A lone tryptophan, set in a loop between helices, marks one end of the binding site on this target, a WXG100 family type VII secretion protein from Actinomycetes. Everything below was computed rather than measured, so the structures and binding effects, however reasonable they look, remain predictions.

Target sequence: MPGGGANTDPADLRRLASEIQRAQNDISSSIKRVKSALNSARWDDPARRKFESQLAEMESAISRFTNSAQESSRFLTTKAGQLETFLRT

Starting binder, a 91-residue minibinder: MKLFKKLVKKAVKAKGEEDEFLDDEVLKIVIMVNAIDYGETIFRSLKRMLEALKKSKKISPELREFLIEQIKEAFRKFSKIFKEMLKILSS

Predicted starting complex, target first:
Amino acid sequence: MPGGGANTDPADLRRLASEIQRAQNDISSSIKRVKSALNSARWDDPARRKFESQLAEMESAISRFTNSAQESSRFLTTKAGQLETFLRT
Amino acid sequence: MKLFKKLVKKAVKAKGEEDEFLDDEVLKIVIMVNAIDYGETIFRSLKRMLEALKKSKKISPELREFLIEQIKEAFRKFSKIFKEMLKILSS
Repeated sequence: MPGGGANTDPADLRRLASEIQRAQNDISSSIKRVKSALNSARWDDPARRKFESQLAEMESAISRFTNSAQESSRFLTTKAGQLETFLRT
Repeated sequence: MKLFKKLVKKAVKAKGEEDEFLDDEVLKIVIMVNAIDYGETIFRSLKRMLEALKKSKKISPELREFLIEQIKEAFRKFSKIFKEMLKILSS
């Protein structure tokens, strides 16, 4: 059946929430590994400062995405529960 | 946040759905817009990190290769997440 223009399948909403959480965990681990490598590295030139500046900007963007995604994930999980309750009745 | 929210509201209203459905569709659009905005910044930062690695003359080959690999992995992970979000939110 077409996914319908009006409603989203509760299973798809739960899947999206799960995907966002998993992605958040994976990305955090990658940033930690990069920061650890930079902390132990002997790399001291202007390019390092530019790299770190962009890493910080990306980290800030990921943090904002994560906050938005967590709010969306909680909403999606709540909507999935509401849809399941509605469909049951 | 701007004019886009107005257009979204108008489009959902033309569809003739209830207020509760309107909130759901507006939320999906807001999530998608936010994902696009933050995704653009993330991908631009990844590109600029690669450019910084290219410019460096003093980075060790081992560190350079490690950082390049982390950037490639991040690009793949973000691309996958972005595609999945668009697929689910567009259906």

The binder laid its second and third helices along the target's helices, and the loop joining them met that tryptophan, Trp43. Each new design was made from the best design so far and compared with it.

The first design combined I31F and Q70E. The binder's Ile31 had rested against target Ser72, and its Gln70 against target Val34. The pair was worth a look, because it improved predicted binding, and both replacements were carried forward. Phe31 spread across the target's Ser68, Ala69 and Ser72, small residues that probably left room for a ring. Glu70 kept its contact with Val34 and added a hydrogen bond to target Ser30 and a salt bridge to target Arg33.

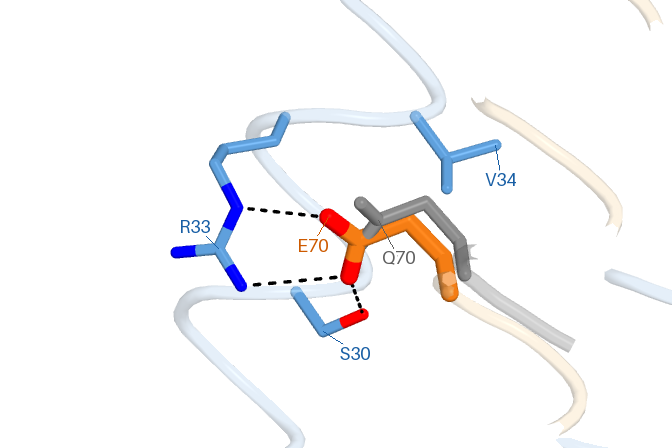
Q70E beside target Ser30, Arg33 and Val34, with the old side chain in gray, the new one in orange and the target's residues in blue. Throughout, dashed lines are the polar contacts of just the one model drawn; the text goes by what most predictions agree on, which may be fewer bonds.

Next came S45N with I59H. Binder Ser45 had hydrogen-bonded to target Gln54 and leaned on Met58, while binder Ile59 lay against Trp43. This variant's predicted grip was far looser, and it was dropped. Asn45 touched target Glu57 and Met58 but lost Gln54, and His59 still met the tryptophan. A longer side chain may have fitted poorly at 45, or a polar ring may have suited Trp43 less well.

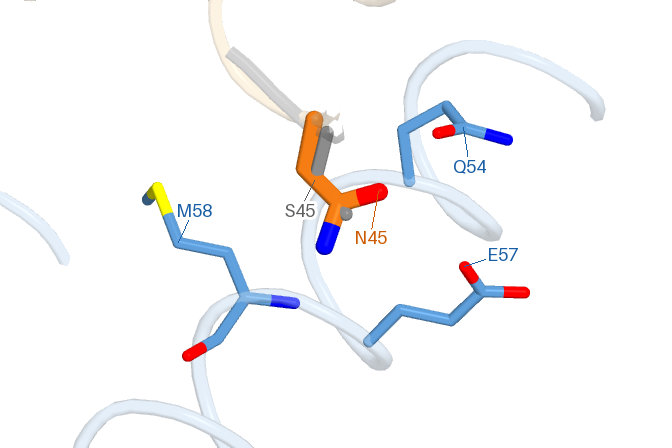
S45N with target Gln54, Glu57 and Met58.

E70Q then restored the binder's glutamine, replacing the glutamate that touched target Ser30, Arg33 and Val34. The modelled complex held about as well as before, so Glu70 stayed. Gln70 kept the Ser30 hydrogen bond and the Val34 contact, but lost the salt bridge. Since this design differed from the start only by I31F, the phenylalanine seemed to account for most of the earlier gain.

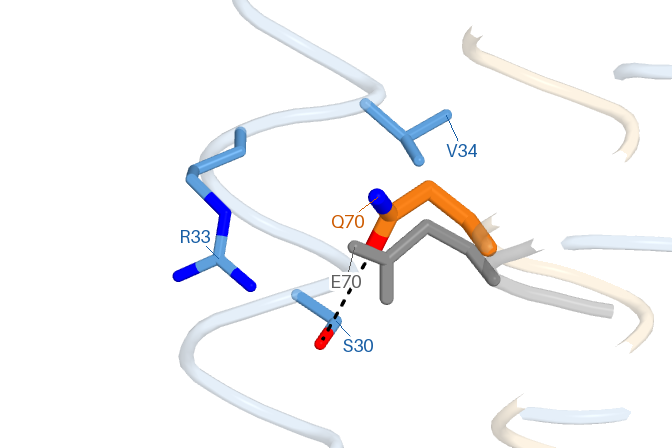
E70Q with target Ser30, Arg33 and Val34.

The following design paired M49L with I59Y. Binder Met49 had nestled among target Phe51, Gln54, Leu55 and Met58, and binder Ile59 against Trp43. Carrying these replacements, the binder was predicted to bind far worse than the best design so far, and neither was kept. It could not be placed reliably on the target. Branched leucine may have failed to follow methionine's path, though the bulky tyrosine could equally have been responsible.

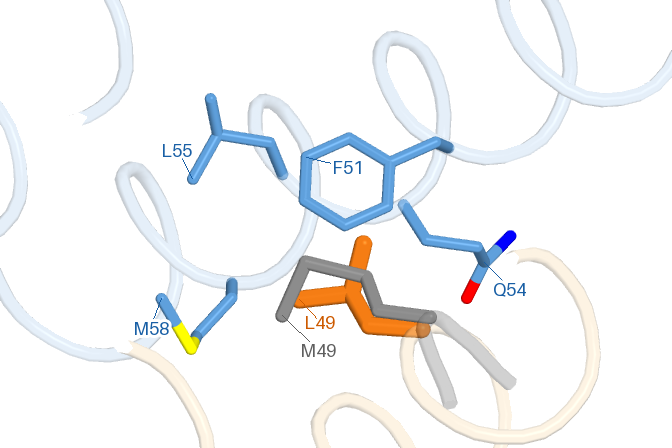
M49L, with the variant laid onto the earlier design's pose, beside target Phe51, Gln54, Leu55 and Met58.

F31L and M49F replaced the binder's ring over target Ser68, Ala69 and Ser72, and the same methionine beside target Phe51 and Leu55. The pair sharply impaired predicted binding and was discarded. Again the position of the binder was too uncertain to read contacts from. Both designs that removed Met49 had ended this way, suggesting a need for its flexible, unbranched chain, although each carried another replacement.

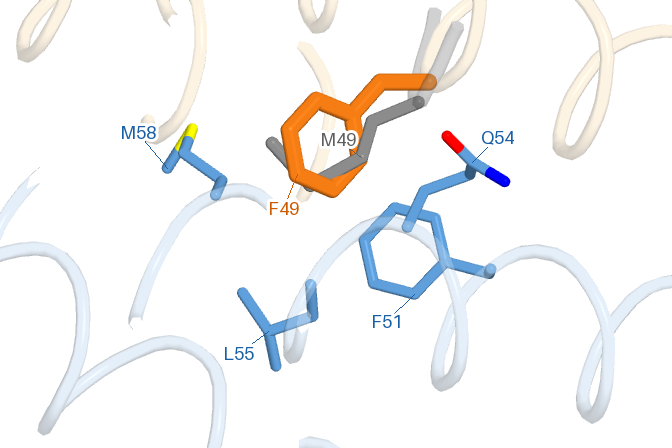
M49F with target Phe51, Gln54, Leu55 and Met58.

S91N altered the binder's C-terminal residue, which had touched target Asn7. The computed grip was no tighter or looser, and the serine stayed. Asn91 only grazed Asn7, so this end of the chain probably contributed little.

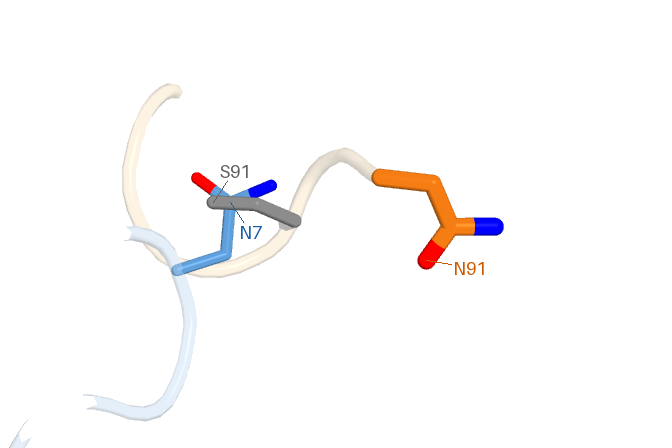
S91N near target Asn7, with the old binder laid onto the new pose.

R48Q replaced a binder arginine that lay against target Gln54. Owing to this replacement, the predicted complex strengthened, and the variant became the best design so far. Gln48 retained Gln54 and also reached target Lys50, forming a hydrogen bond with it. Glutamine can accept a hydrogen bond from lysine, whereas arginine brings a like charge, which plausibly explained the gain.

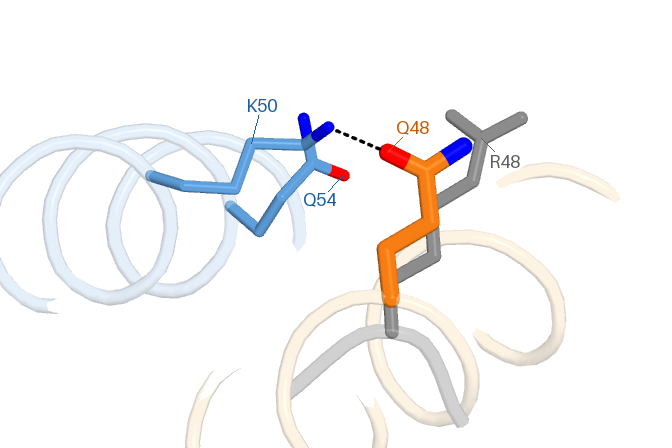
R48Q with target Lys50 and Gln54.

S45G and M85L were tried together. Binder Ser45 had contacted target Gln54 and Met58, and binder Met85 had reached target Leu16, Phe65 and Ala69. With these replacements the binder was expected to bind far worse, and the design was set aside. Gly45 scarcely brushed Gln54, and Leu85 found no lasting partner. Glycine offers no side chain to cover Met58 and tends to destabilize helices, though this design alone could not apportion the loss.

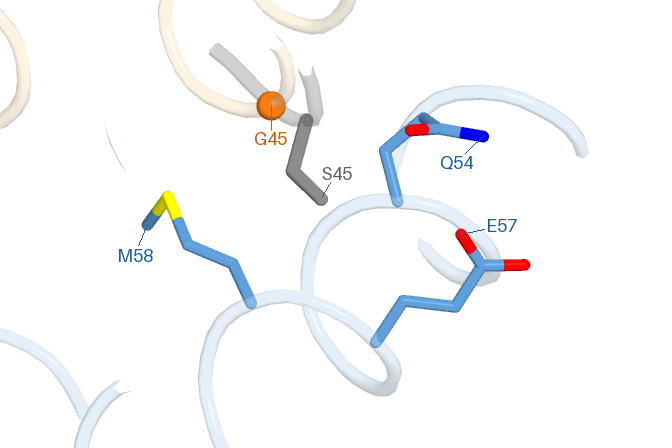
S45G with target Gln54, Glu57 and Met58.

Another design combined F31W and I59M, where binder Phe31 had been touching target Ser72 and binder Ile59 was against Trp43. The combination impaired modelled binding and was not kept. Trp31 reached target Leu16 and Leu76 and hydrogen-bonded to Ser72, while Met59 stayed on Trp43. Elsewhere, binder Ile42 lost target Met58 and binder Phe82 lost target Phe65. The larger ring may have shifted the helices, but the methionine could not be excluded as a cause.

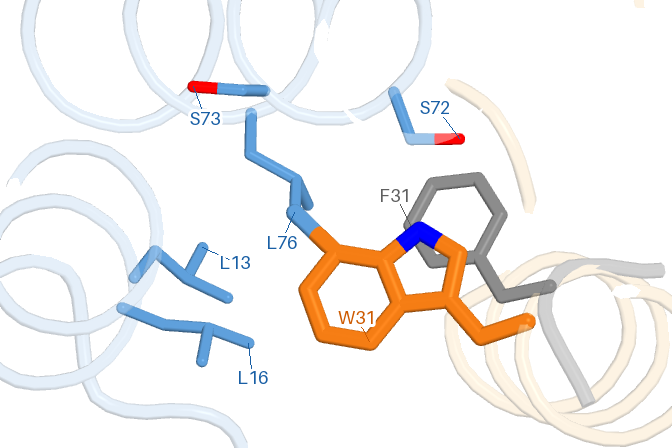
F31W with target Leu13, Leu16, Ser72, Ser73 and Leu76.

K58E reversed the charge of a binder loop lysine that skimmed target Trp43, Asp44 and Asp45. The variant's predicted grip was looser, so the lysine was retained. Glu58 sat against Asp45, and repulsion from this acidic target loop was the likely cost.

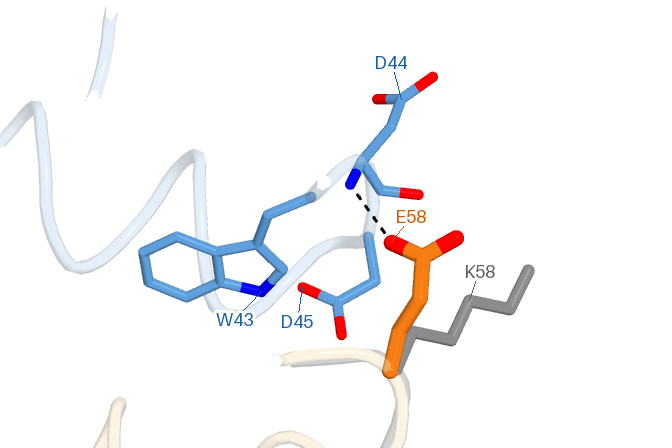
K58E with target Trp43, Asp44 and Asp45.

I42V and S45Y changed neighboring turns of the binder's second helix. Ile42 had contacted target Met58, Ala61 and Ile62, and Ser45 target Gln54 and Met58. Owing to the pair, the modelled complex weakened, and both were dropped. The shorter Val42 fell short of Met58, while Tyr45 spread over target Gln54, Glu57 and Met58. Lost hydrophobic contact at 42 or excess bulk at 45 could have been to blame.

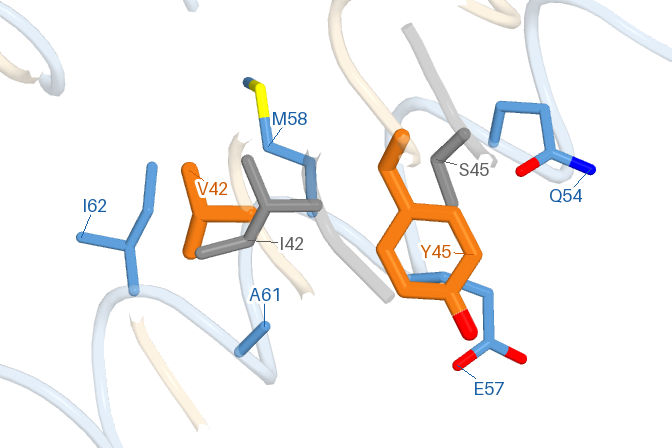
S45Y and I42V with target Gln54, Glu57, Met58, Ala61 and Ile62.

L27K and L46K put lysines in place of binder Leu27, which lay on target Phe75 and Leu76, and binder Leu46, which only grazed target Met58. Carrying both, the binder was predicted to bind like the best design so far, which stayed in place. Lys27 still met Phe75, presumably through its aliphatic stem, and Lys46 made no consistent contact. Both positions seemed peripheral enough to tolerate a charge.

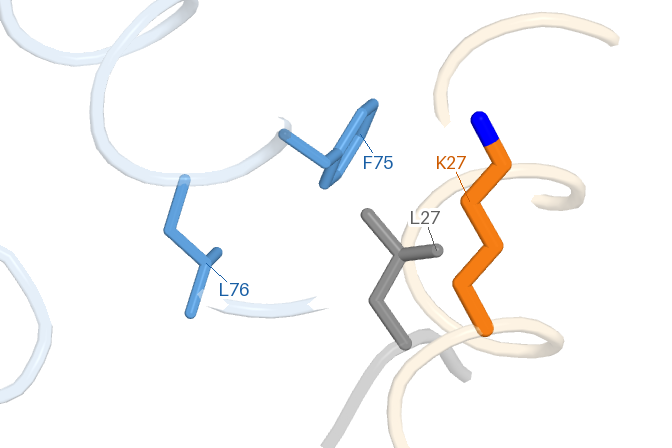
L27K with target Phe75 and Leu76.

K80Y removed a binder lysine that sat near the like charge of target Arg22. It was worth a look, but it did not move predicted binding and was not adopted. Tyr80 lay against target Glu19 and hydrogen-bonded to it. The contacts did not explain why this apparently better match brought no gain.

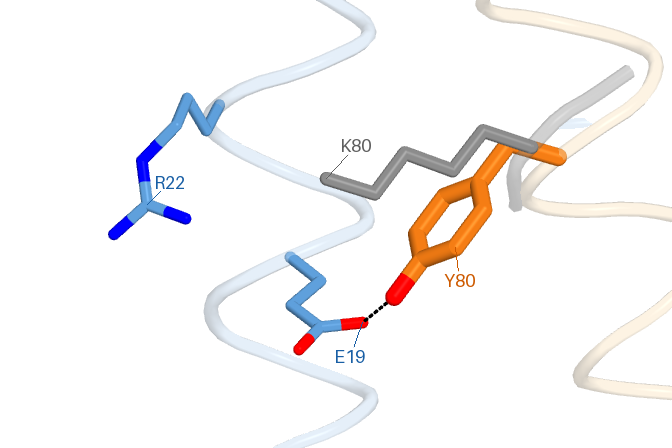
K80Y with target Glu19 and Arg22.

S45A was then paired with M85L. As before, binder Ser45 had hydrogen-bonded to target Gln54 and touched Met58, and binder Met85 had met target Leu16, Phe65 and Ala69. This variant's computed grip was tighter, and both replacements were carried forward. Ala45 rested on Gln54 and Met58 without the hydrogen bond, Leu85 held Phe65 and Ala69, and binder Asp24 gained a salt bridge to target Lys79.

The earlier S45G and M85L design differed from this one by just a methyl group at 45, so that group separated a large predicted loss from a gain. Alanine probably supplied a snug contact and a steadier helix, without the bulk of asparagine or tyrosine. Whether Leu85 itself helped remained unresolved.

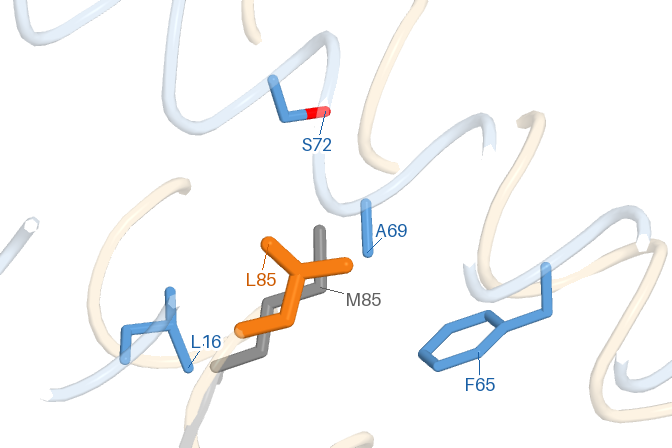
M85L with target Leu16, Phe65, Ala69 and Ser72.

A74I and I88A enlarged one binder side chain and trimmed another. Ala74 had touched target Ile27, and Ile88 target Leu13 and Leu16. With the pair, the predicted complex weakened, and neither was kept. Ile74 extended its reach to target Ser30 and Met58, but Ala88 let go of both leucines and merely brushed target Ala6 and Asn7. Uncovering the leucines was a plausible cost, as was crowding at 74.

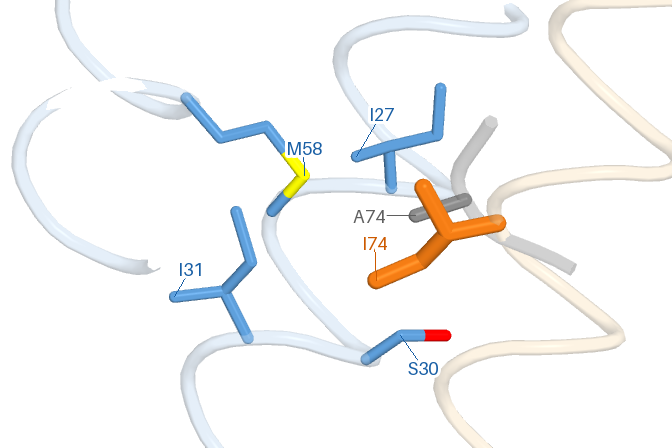
A74I with target Ile27, Ser30, Ile31 and Met58.

L85V came with S91N. Binder Leu85 had contacted target Phe65 and Ala69, while binder Ser91 hardly reached target Asn7. Carrying these, the binder was expected to bind about as well as the best design so far, so they were not taken up. Val85 kept both partners and added target Leu16 and Ile20, and Asn91 stayed marginal. Position 85 seemed to accept more than one aliphatic shape.

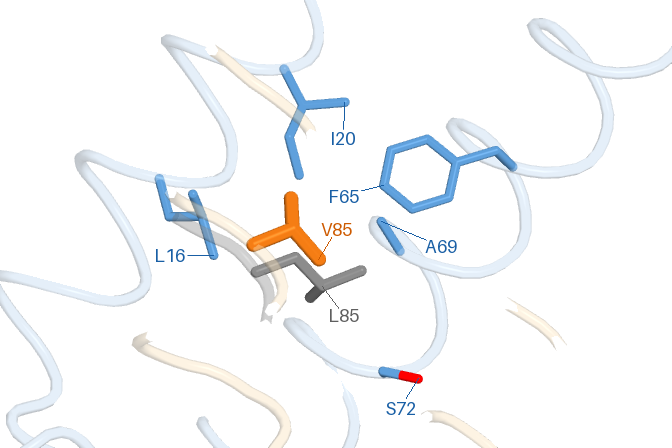
L85V with target Leu16, Ile20, Phe65, Ala69 and Ser72.

L27R and F78M replaced binder Leu27, against target Phe75, and binder Phe78, against target Phe65. Together they impaired predicted binding and were dropped. Arg27 stayed on Phe75, and Met78 touched target Ile27 and Ile62 as well as Phe65. Since lysine had been tolerated at binder position 27, losing the aromatic ring at 78 was the likelier cause, though it was never tested alone.

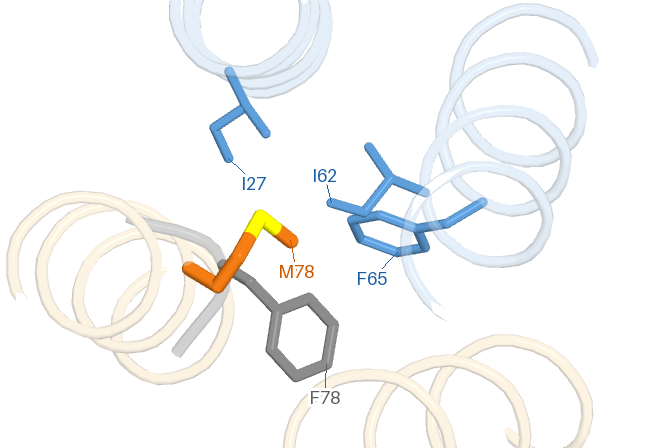
F78M with target Ile27, Ile62 and Phe65.

E70Q was then revisited, now with Ala45, Gln48 and Leu85 in the binder. Glu70 had still been engaging target Ser30, Arg33 and Val34. This time the predicted grip was far looser, and the glutamate stayed. Gln70 again kept Ser30 and Val34 and lost the Arg33 salt bridge, while far away binder Phe31 slid off target Glu71 and Phe75. The bridge may have mattered more in this background, but the contacts did not clearly explain why a once neutral replacement now cost so much.

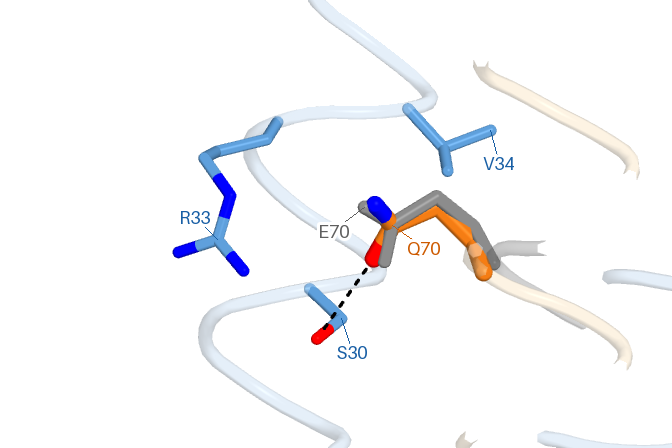
E70Q in the later background, with target Ser30, Arg33 and Val34.

The best design overall was the one made by S45A and M85L, which also carried I31F, R48Q and Q70E. It was predicted to bind far better than the starting binder, with a confidently modelled interface.

Final sequence: MKLFKKLVKKAVKAKGEEDEFLDDEVLKIVFMVNAIDYGETIFRALKQMLEALKKSKKISPELREFLIEEIKEAFRKFSKIFKELLKILSS

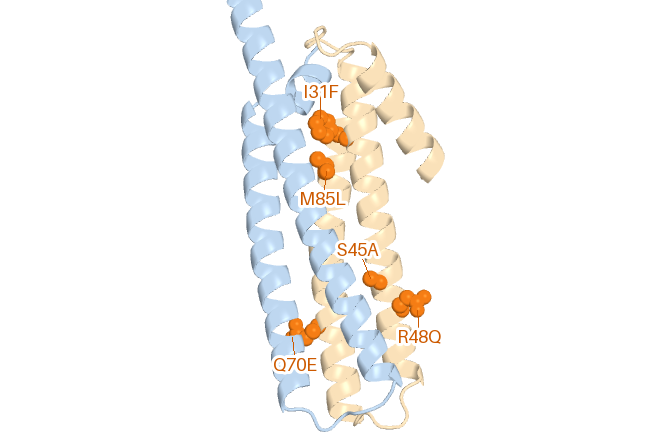
The whole final complex, with the target in pale blue, the binder in pale orange and the side chains that differ from the start as orange spheres.

The predictions favored a closely fitted hydrophobic strip along the target's helices. At its center they favored the binder's Met49 beside target Phe51 and Leu55, with Ile42 and a small Ala45 over target Met58. Further along, they favored binder Phe31 near target Ser72, Phe78 against target Phe65, an aliphatic residue at 85, and Ile88 on target Leu13 and Leu16. At the other end, binder Ile59 against Trp43 was never bettered. Many of these preferences came from paired replacements and are correspondingly tentative.

Around that strip, the predictions favored polar residues matched to the target's charges: neutral Gln48 facing target Lys50, and Glu70 facing target Arg33, whose value depended on the rest of the binder. They disfavored an acid at binder position 58 beside target Asp45 and glycine at binder position 45, and less certainly anything large at 45 or a substitute for Met49. Binder positions 27, 46, 80 and 91 appeared forgiving, and extra contacts alone did not reliably improve predicted binding.